Designing a minibinder against an NlpC/P60 family protein

The target is an NlpC/P60 family protein.

Target sequence: MTPAELRVAEARSYIGVKWRHRGRKPWSLDCIGLVIRAVAAGGLEMVDRQNYGREPWNDGLRQEMRDQLGEPVEAWQPGDIALISWDGGAEPSHVGVIGDYPGGLSLIHSYSLVAVCEHRIDEAWHKRIIEVYRP

Starting binder sequence: SKEEEFKIFVKINLKILRILNKESDKLSEKTVMALWKIKKSLQKKFFKKNPDYVPLYIREVLKAQ

Predicted complex (target, then binder):
Amino acid sequence: MTPAELRVAEARSYIGVKWRHRGRKPWSLDCIGLVIRAVAAGGLEMVDRQNYGREPWNDGLRQEMRDQLGEPVEAWQPGDIALISWDGGAEPSHVGVIGDYPGGLSLIHSYSLVAVCEHRIDEAWHKRIIEVYRP
Amino acid sequence: SKEEEFKIFVKINLKILRILNKESDKLSEKTVMALWKIKKSLQKKFFKKNPDYVPLYIREVLKAQ
Repeated sequence: MTPAELRVAEARSYIGVKWRHRGRKPWSLDCIGLVIRAVAAGGLEMVDRQNYGREPWNDGLRQEMRDQLGEPVEAWQPGDIALISWDGGAEPSHVGVIGDYPGGLSLIHSYSLVAVCEHRIDEAWHKRIIEVYRP
Repeated sequence: SKEEEFKIFVKINLKILRILNKESDKLSEKTVMALWKIKKSLQKKFFKKNPDYVPLYIREVLKAQ
């Protein structure tokens, strides 16, 4: 399996796991916790910084992702890491793993209102994904 | 049939997930980790053979939330 395939498979293994603020256990994860585990399965160990409120780092999350995962890429592929701003603006506060779905790309993420879930990236979600990284 | 295998797989996976989500604080971390590894192994095996069933599984998990 490629590193990208390993990231997607690892992220999917957590579907249904409950959200927990700063969660890092396989049985309770927040959005960053999920990404750390997925990226590690692909062979890259991220630095785990937990000094954030309910919204991860607000202004600092973009820079943290760039520092850890490199410069953003233009074309999205399964296994990539998505940086998300809920209003599509400059202040991202969420992250997820891009997956492959029949009919197109999907987002796998630990969403506090639901759990770890996967859904198609529709037009609205495409606008919320402001940068994508390839670890 | 594939549909029957899927129903059994979903039932087992949802039962483990329910234990992990609701009872993990009452169980040892060793026990919780073992349940997690079983769930992960079952998912890996099923989805390797049945990748088209991934969206159906996700729907079932979210419906059970």

All structures and binding effects here come from computer modelling, and none has been measured.

1. V54Y is predicted to bind much more tightly than the starting design. Valine at this position in binder helix 3 touches only target R12. Tyrosine keeps that contact, reaches target Y101 and E118, and hydrogen-bonds to E118, although binder I58 loses its own contact with E118. A large ring with a polar tip seems to suit this mix of aromatic and charged side chains. The variant becomes the current lead.

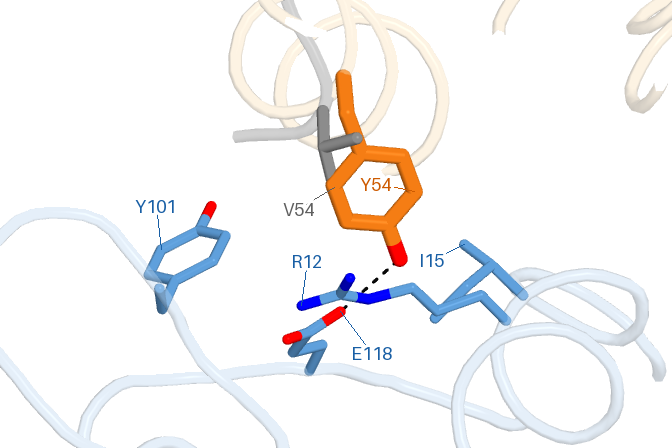
V54Y beside target R12, I15, Y101 and E118, with the old side chain in gray, the new one in orange and target residues in blue. In every panel, a dashed line is a polar contact in that particular model; the text follows the consensus of the predictions, so the two can differ.

2. K39I is a large predicted loss. From binder helix 2, lysine hydrogen-bonds to the backbone of target S13, which an isoleucine side chain cannot do. Isoleucine's branching near the backbone may also fit poorly here, but the variant has no reliable modelled placement to check this against.

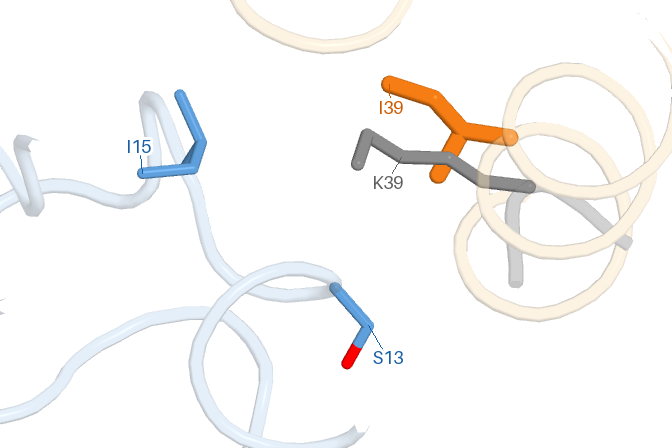
K39I with target S13 and I15.

3. E29L/M33L/V61L is predicted to weaken binding sharply. In the current lead, E29 on helix 2 forms a salt bridge with target K25 and rests against target W27. Binder M33 covers target P26 and W27, while V61 on helix 3 meets target I15. With three leucines the complex is too uncertain to interpret, so the missing charge is only one possible cause.

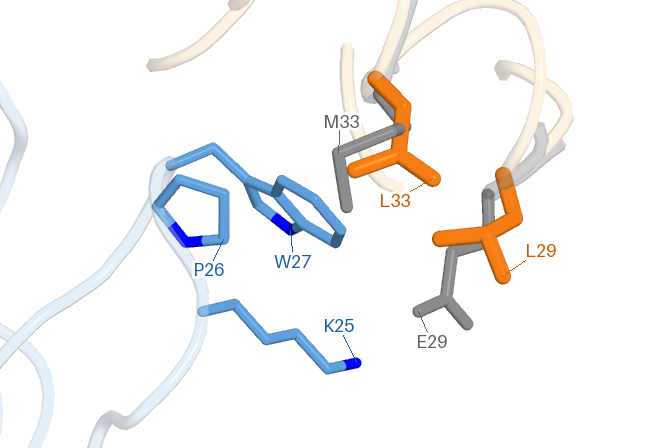
E29L and M33L near target K25, P26 and W27.

4. E29G lowers predicted affinity. Glycine keeps neither the salt bridge to target K25 nor the packing against target W27, and it may also loosen helix 2. This single replacement suggests that the glutamate side chain is doing useful work.

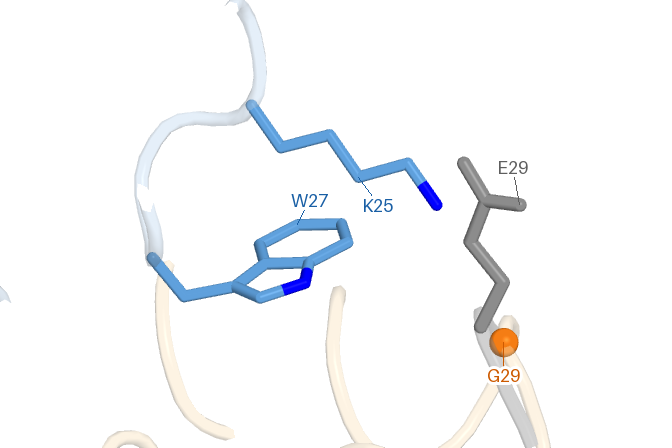
E29G alongside target K25 and W27.

5. K39G is predicted to bind more weakly. The hydrogen bond to the target S13 backbone disappears, and glycine makes no lasting contact in its place. The penalty is smaller than with isoleucine, which suggests that an ill-suited side chain costs more here than having none.

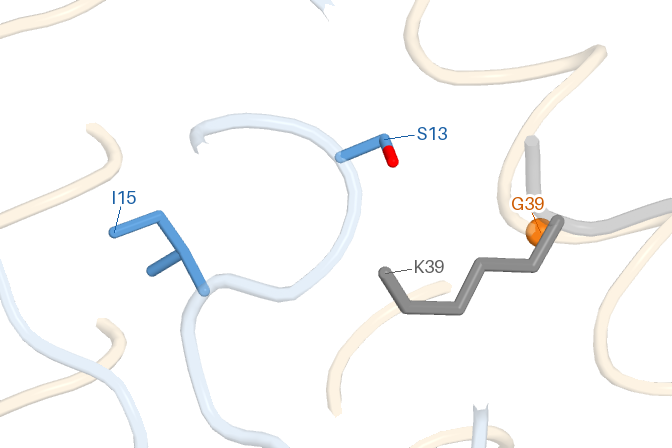
K39G next to target S13 and I15.

6. D25W/W36Y/Y54R is predicted to be very harmful. Binder D25, on helix 1, only grazes target R20, whereas W36 on helix 2 lies against target Y14 and P26. Y54R removes the useful tyrosine ring and could bring a positive charge close to target R12. The variant cannot be placed with confidence, and the three effects cannot be separated.

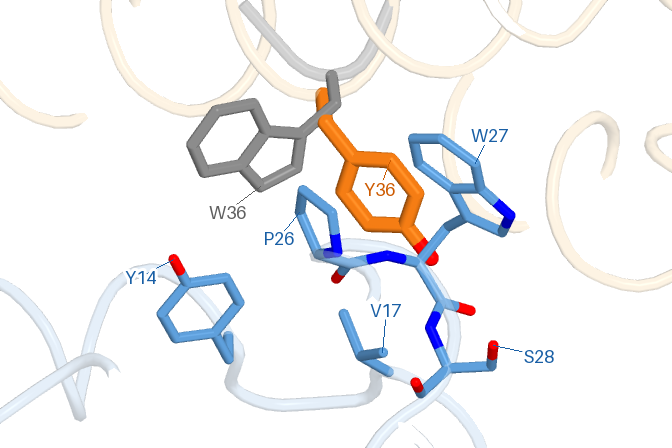
W36Y, with the variant laid onto the earlier design's pose, among target Y14, V17, P26, W27 and S28.

7. L17I/V61T/Q65M gives a predicted loss. On binder helix 1, L17 touches target G16 and V17, but isoleucine reaches only G16. Binder T61 still meets target I15, and M65, at the end of the chain, settles against target G16 and V114, which glutamine only brushed. New hydrogen bonds to target R12 and I15 appear elsewhere, while binder I58 leaves I15. Poorer nonpolar packing may outweigh the added contacts, though no single replacement can be blamed.

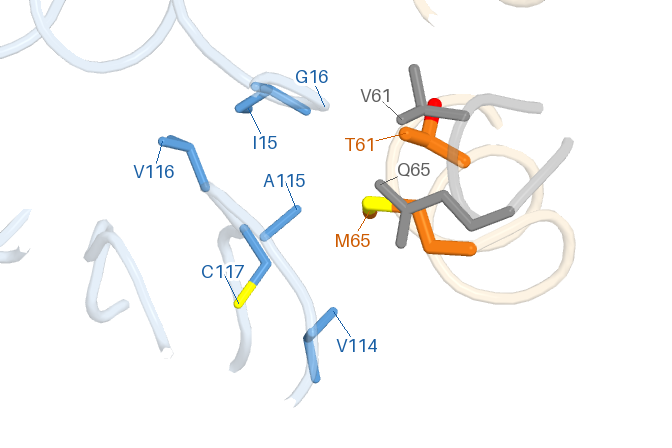
Q65M and V61T with target I15, G16 and V114 through C117.

8. With V32I/K40R, predicted affinity is lower. Both positions sit on binder helix 2. Isoleucine contacts target W27 as valine did, and arginine preserves the salt bridge to target E10 but gives up lysine's packing against target S13. Conserving charge and nonpolar character is apparently not enough.

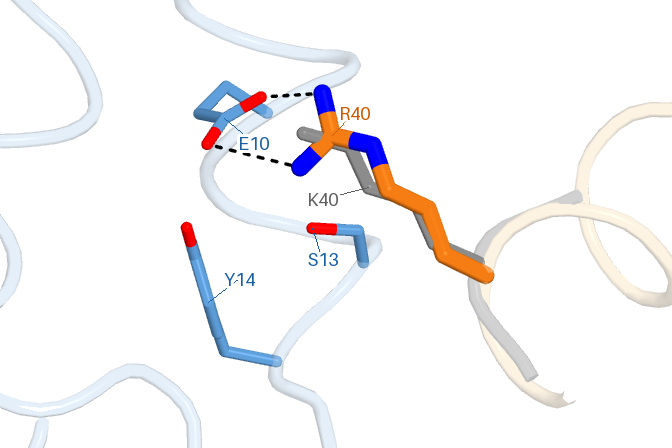
K40R beside target E10, S13 and Y14.

9. N21M/P55A is predicted to bind far more weakly. N21 on binder helix 1 hydrogen-bonds to the backbone of target G16 and K18, and P55 on helix 3 leans on target P102. Methionine has no amide to make those bonds, which is a plausible cause. However, the proline changes too, and no dependable bound structure emerges.

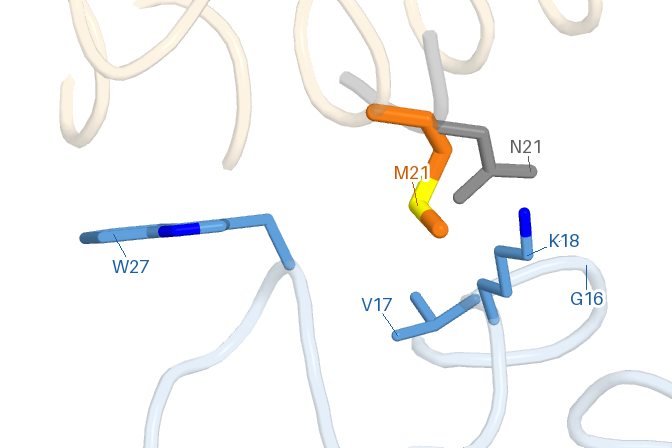
N21M among target G16, V17, K18 and W27.

10. E29R/Y54I brings a large predicted loss. Arginine still touches target W27, but puts a like charge beside target K25 where there was a salt bridge. Isoleucine retains only target R12, losing Y101 and E118. Binder P55 and I58 pick up some of that packing, while binder S24 loses a hydrogen bond to target K18. Both replacements could contribute.

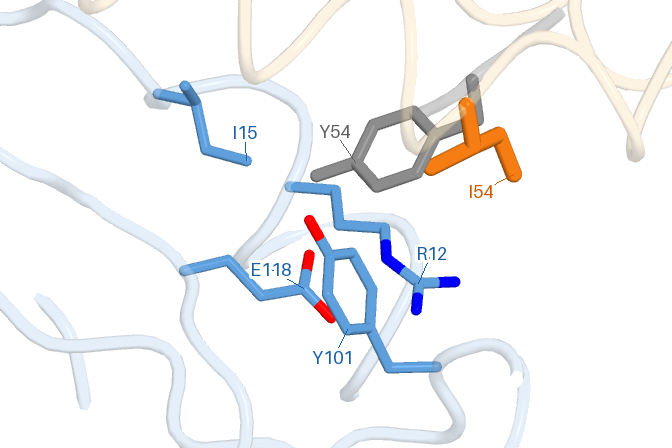
Y54I with target R12, I15, Y101 and E118.

11. V32I alone is predicted to weaken binding. Either side chain sits against target W27, and the only contact lost is the hydrogen bond from binder S24 to target K18, so the contacts offer no clear explanation. The result does mean that K40R need not be responsible for the loss in variant 8.

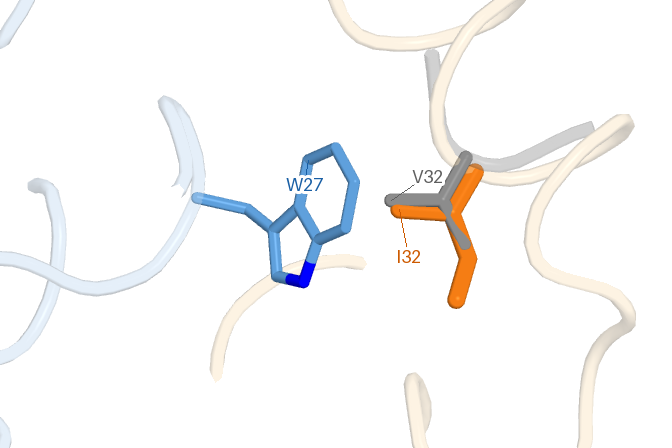
V32I next to target W27.

12. K40A/I58F has much lower predicted affinity. Alanine cannot reproduce lysine's salt bridge to target E10 and is probably too short to cover target S13. On binder helix 3, phenylalanine may be too bulky where I58 meets target I15. Both ideas remain guesses, because the variant's position on the target is unresolved.

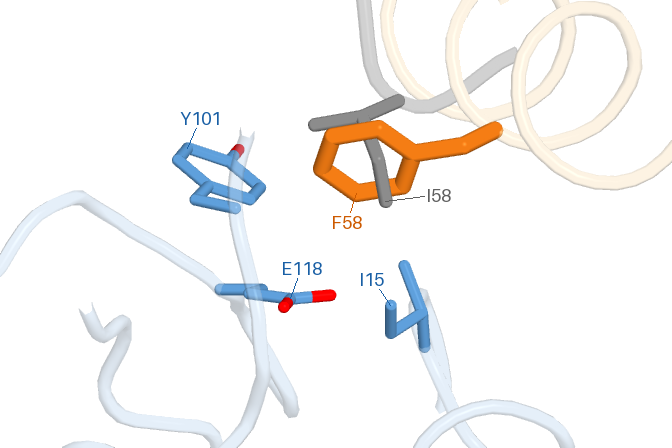
I58F near target I15, Y101 and E118.

13. V32L/K39L/Y54L is predicted to be harmful. Binder L32 stays on target W27, but L39 loses the hydrogen bond to target S13, and binder K40 also slips off S13. Binder L54 reaches only target R12, as valine and isoleucine did. Leucine seems unable to stand in for the polar groups at binder positions 39 and 54, though the individual costs are unknown.

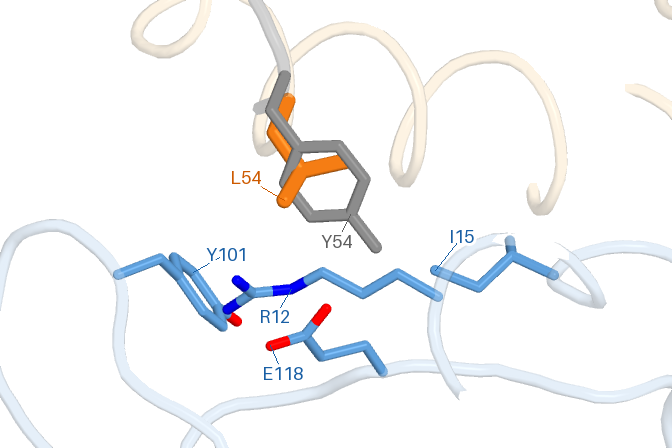
Y54L alongside target R12, I15, Y101 and E118.

14. L17F/L20E is predicted to weaken binding greatly. These helix 1 leucines supply nonpolar packing, L17 against target G16 and V17, and L20 against target W27. A ring might crowd the first site and a carboxylate might be costly to bury at the second, but there is no trustworthy complex to confirm either. The current lead still carries only V54Y.

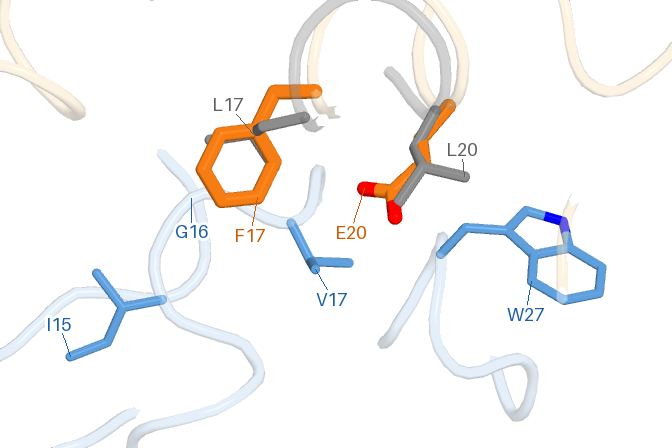
L17F and L20E with target I15, G16, V17 and W27.

15. W36F/I58V is a predicted gain. Phenylalanine covers target Y14 and P26 as tryptophan did. Binder position 58 shifts its contact from target I15 to E118, and binder Y57 moves onto I15. The smaller side chains may let the helices seat better, despite the loss of the bond between binder S24 and target K18. Neither replacement is tested alone, and both join the current lead.

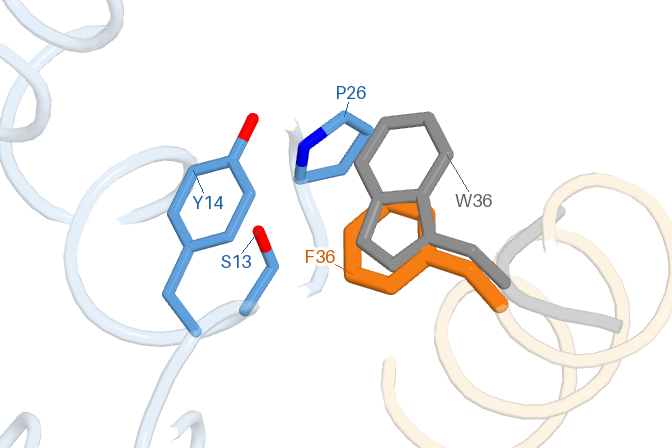
W36F beside target S13, Y14 and P26.

16. L17Q/V32W is predicted to bind much more weakly. Glutamine touches target G16 but loses V17, while tryptophan reaches target P26 as well as W27. Around them, binder L20 leaves target W27, binder N21 loses its backbone hydrogen bond to target K18, and the salt bridge from binder E29 to target K25 breaks. The bulky ring may displace its neighbours, although the polar glutamine could matter too.

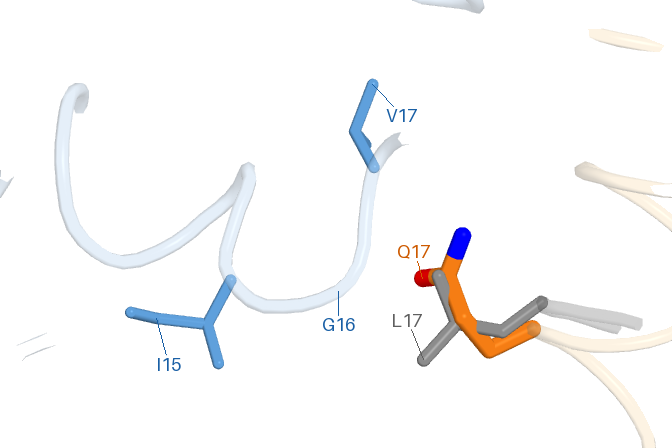
L17Q near target I15, G16 and V17.

17. S24E/D25E/Q43N is predicted to strengthen binding. On binder helix 1, S24 only skims target K18 and W27, whereas the longer glutamate packs against W27. Binder position 25 has no persistent contact before or after, and N43 on helix 2 drops glutamine's faint contact with target R12 and S13. A backbone hydrogen bond to target K18 passes from binder N21 to L20. The added packing may explain the gain, but it is not isolated, and all three replacements are kept.

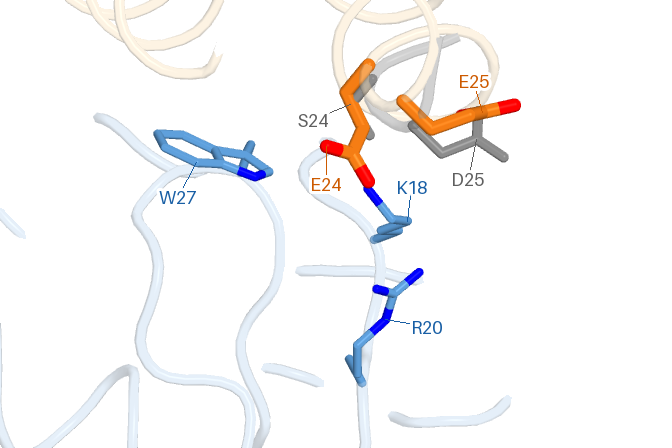
S24E and D25E with target K18, R20 and W27.

The best design overall is S24E/D25E/W36F/Q43N/V54Y/I58V. It is predicted to bind much more tightly than the start, and its interface is modelled with confidence.

Final binder sequence: SKEEEFKIFVKINLKILRILNKEEEKLSEKTVMALFKIKKSLNKKFFKKNPDYYPLYVREVLKAQ

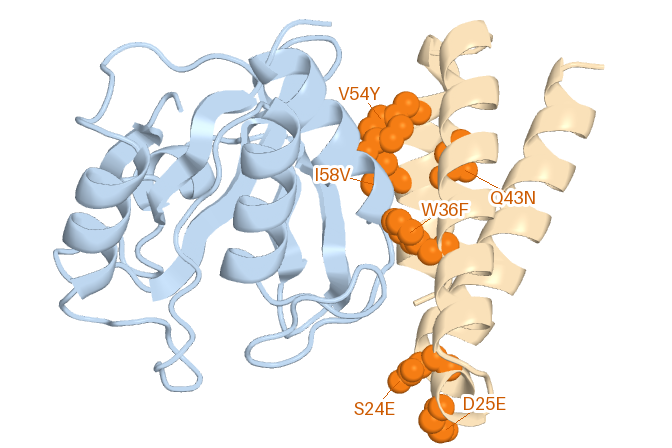
The whole final complex, with the target in pale blue, the binder in pale orange and side chains that differ from the start as orange spheres.

On binder helix 3, the predictions most clearly favor tyrosine at 54, spanning target R12, Y101 and E118 and hydrogen-bonding to E118. The aliphatic residues tried there reach only R12. Nearby in the best design, binder Y57, V58 and V61 gather around target I15, while binder P55 meets target Y101 and P102, and binder L62 meets target C117.

On helices 1 and 2, they favor moderately sized nonpolar side chains: binder L17 against target G16 and V17, binder L20, V32 and M33 around target W27, and binder F36 against target Y14 and P26. Binder E24 adds to the packing on W27. The preferred polar partners are binder N21 for the target G16 and K18 backbone, an acid at 29 for target K25, and lysine at 40 for target E10. Lysine also fares best at binder position 39, although its hydrogen bond is not among the final contacts.

The predictions argue against removing binder E29 or K39, enlarging V32, or giving up Y54. Changing L17, L20 or N21, or adding bulk at 58, also looks unfavorable, though that evidence comes only from combined replacements.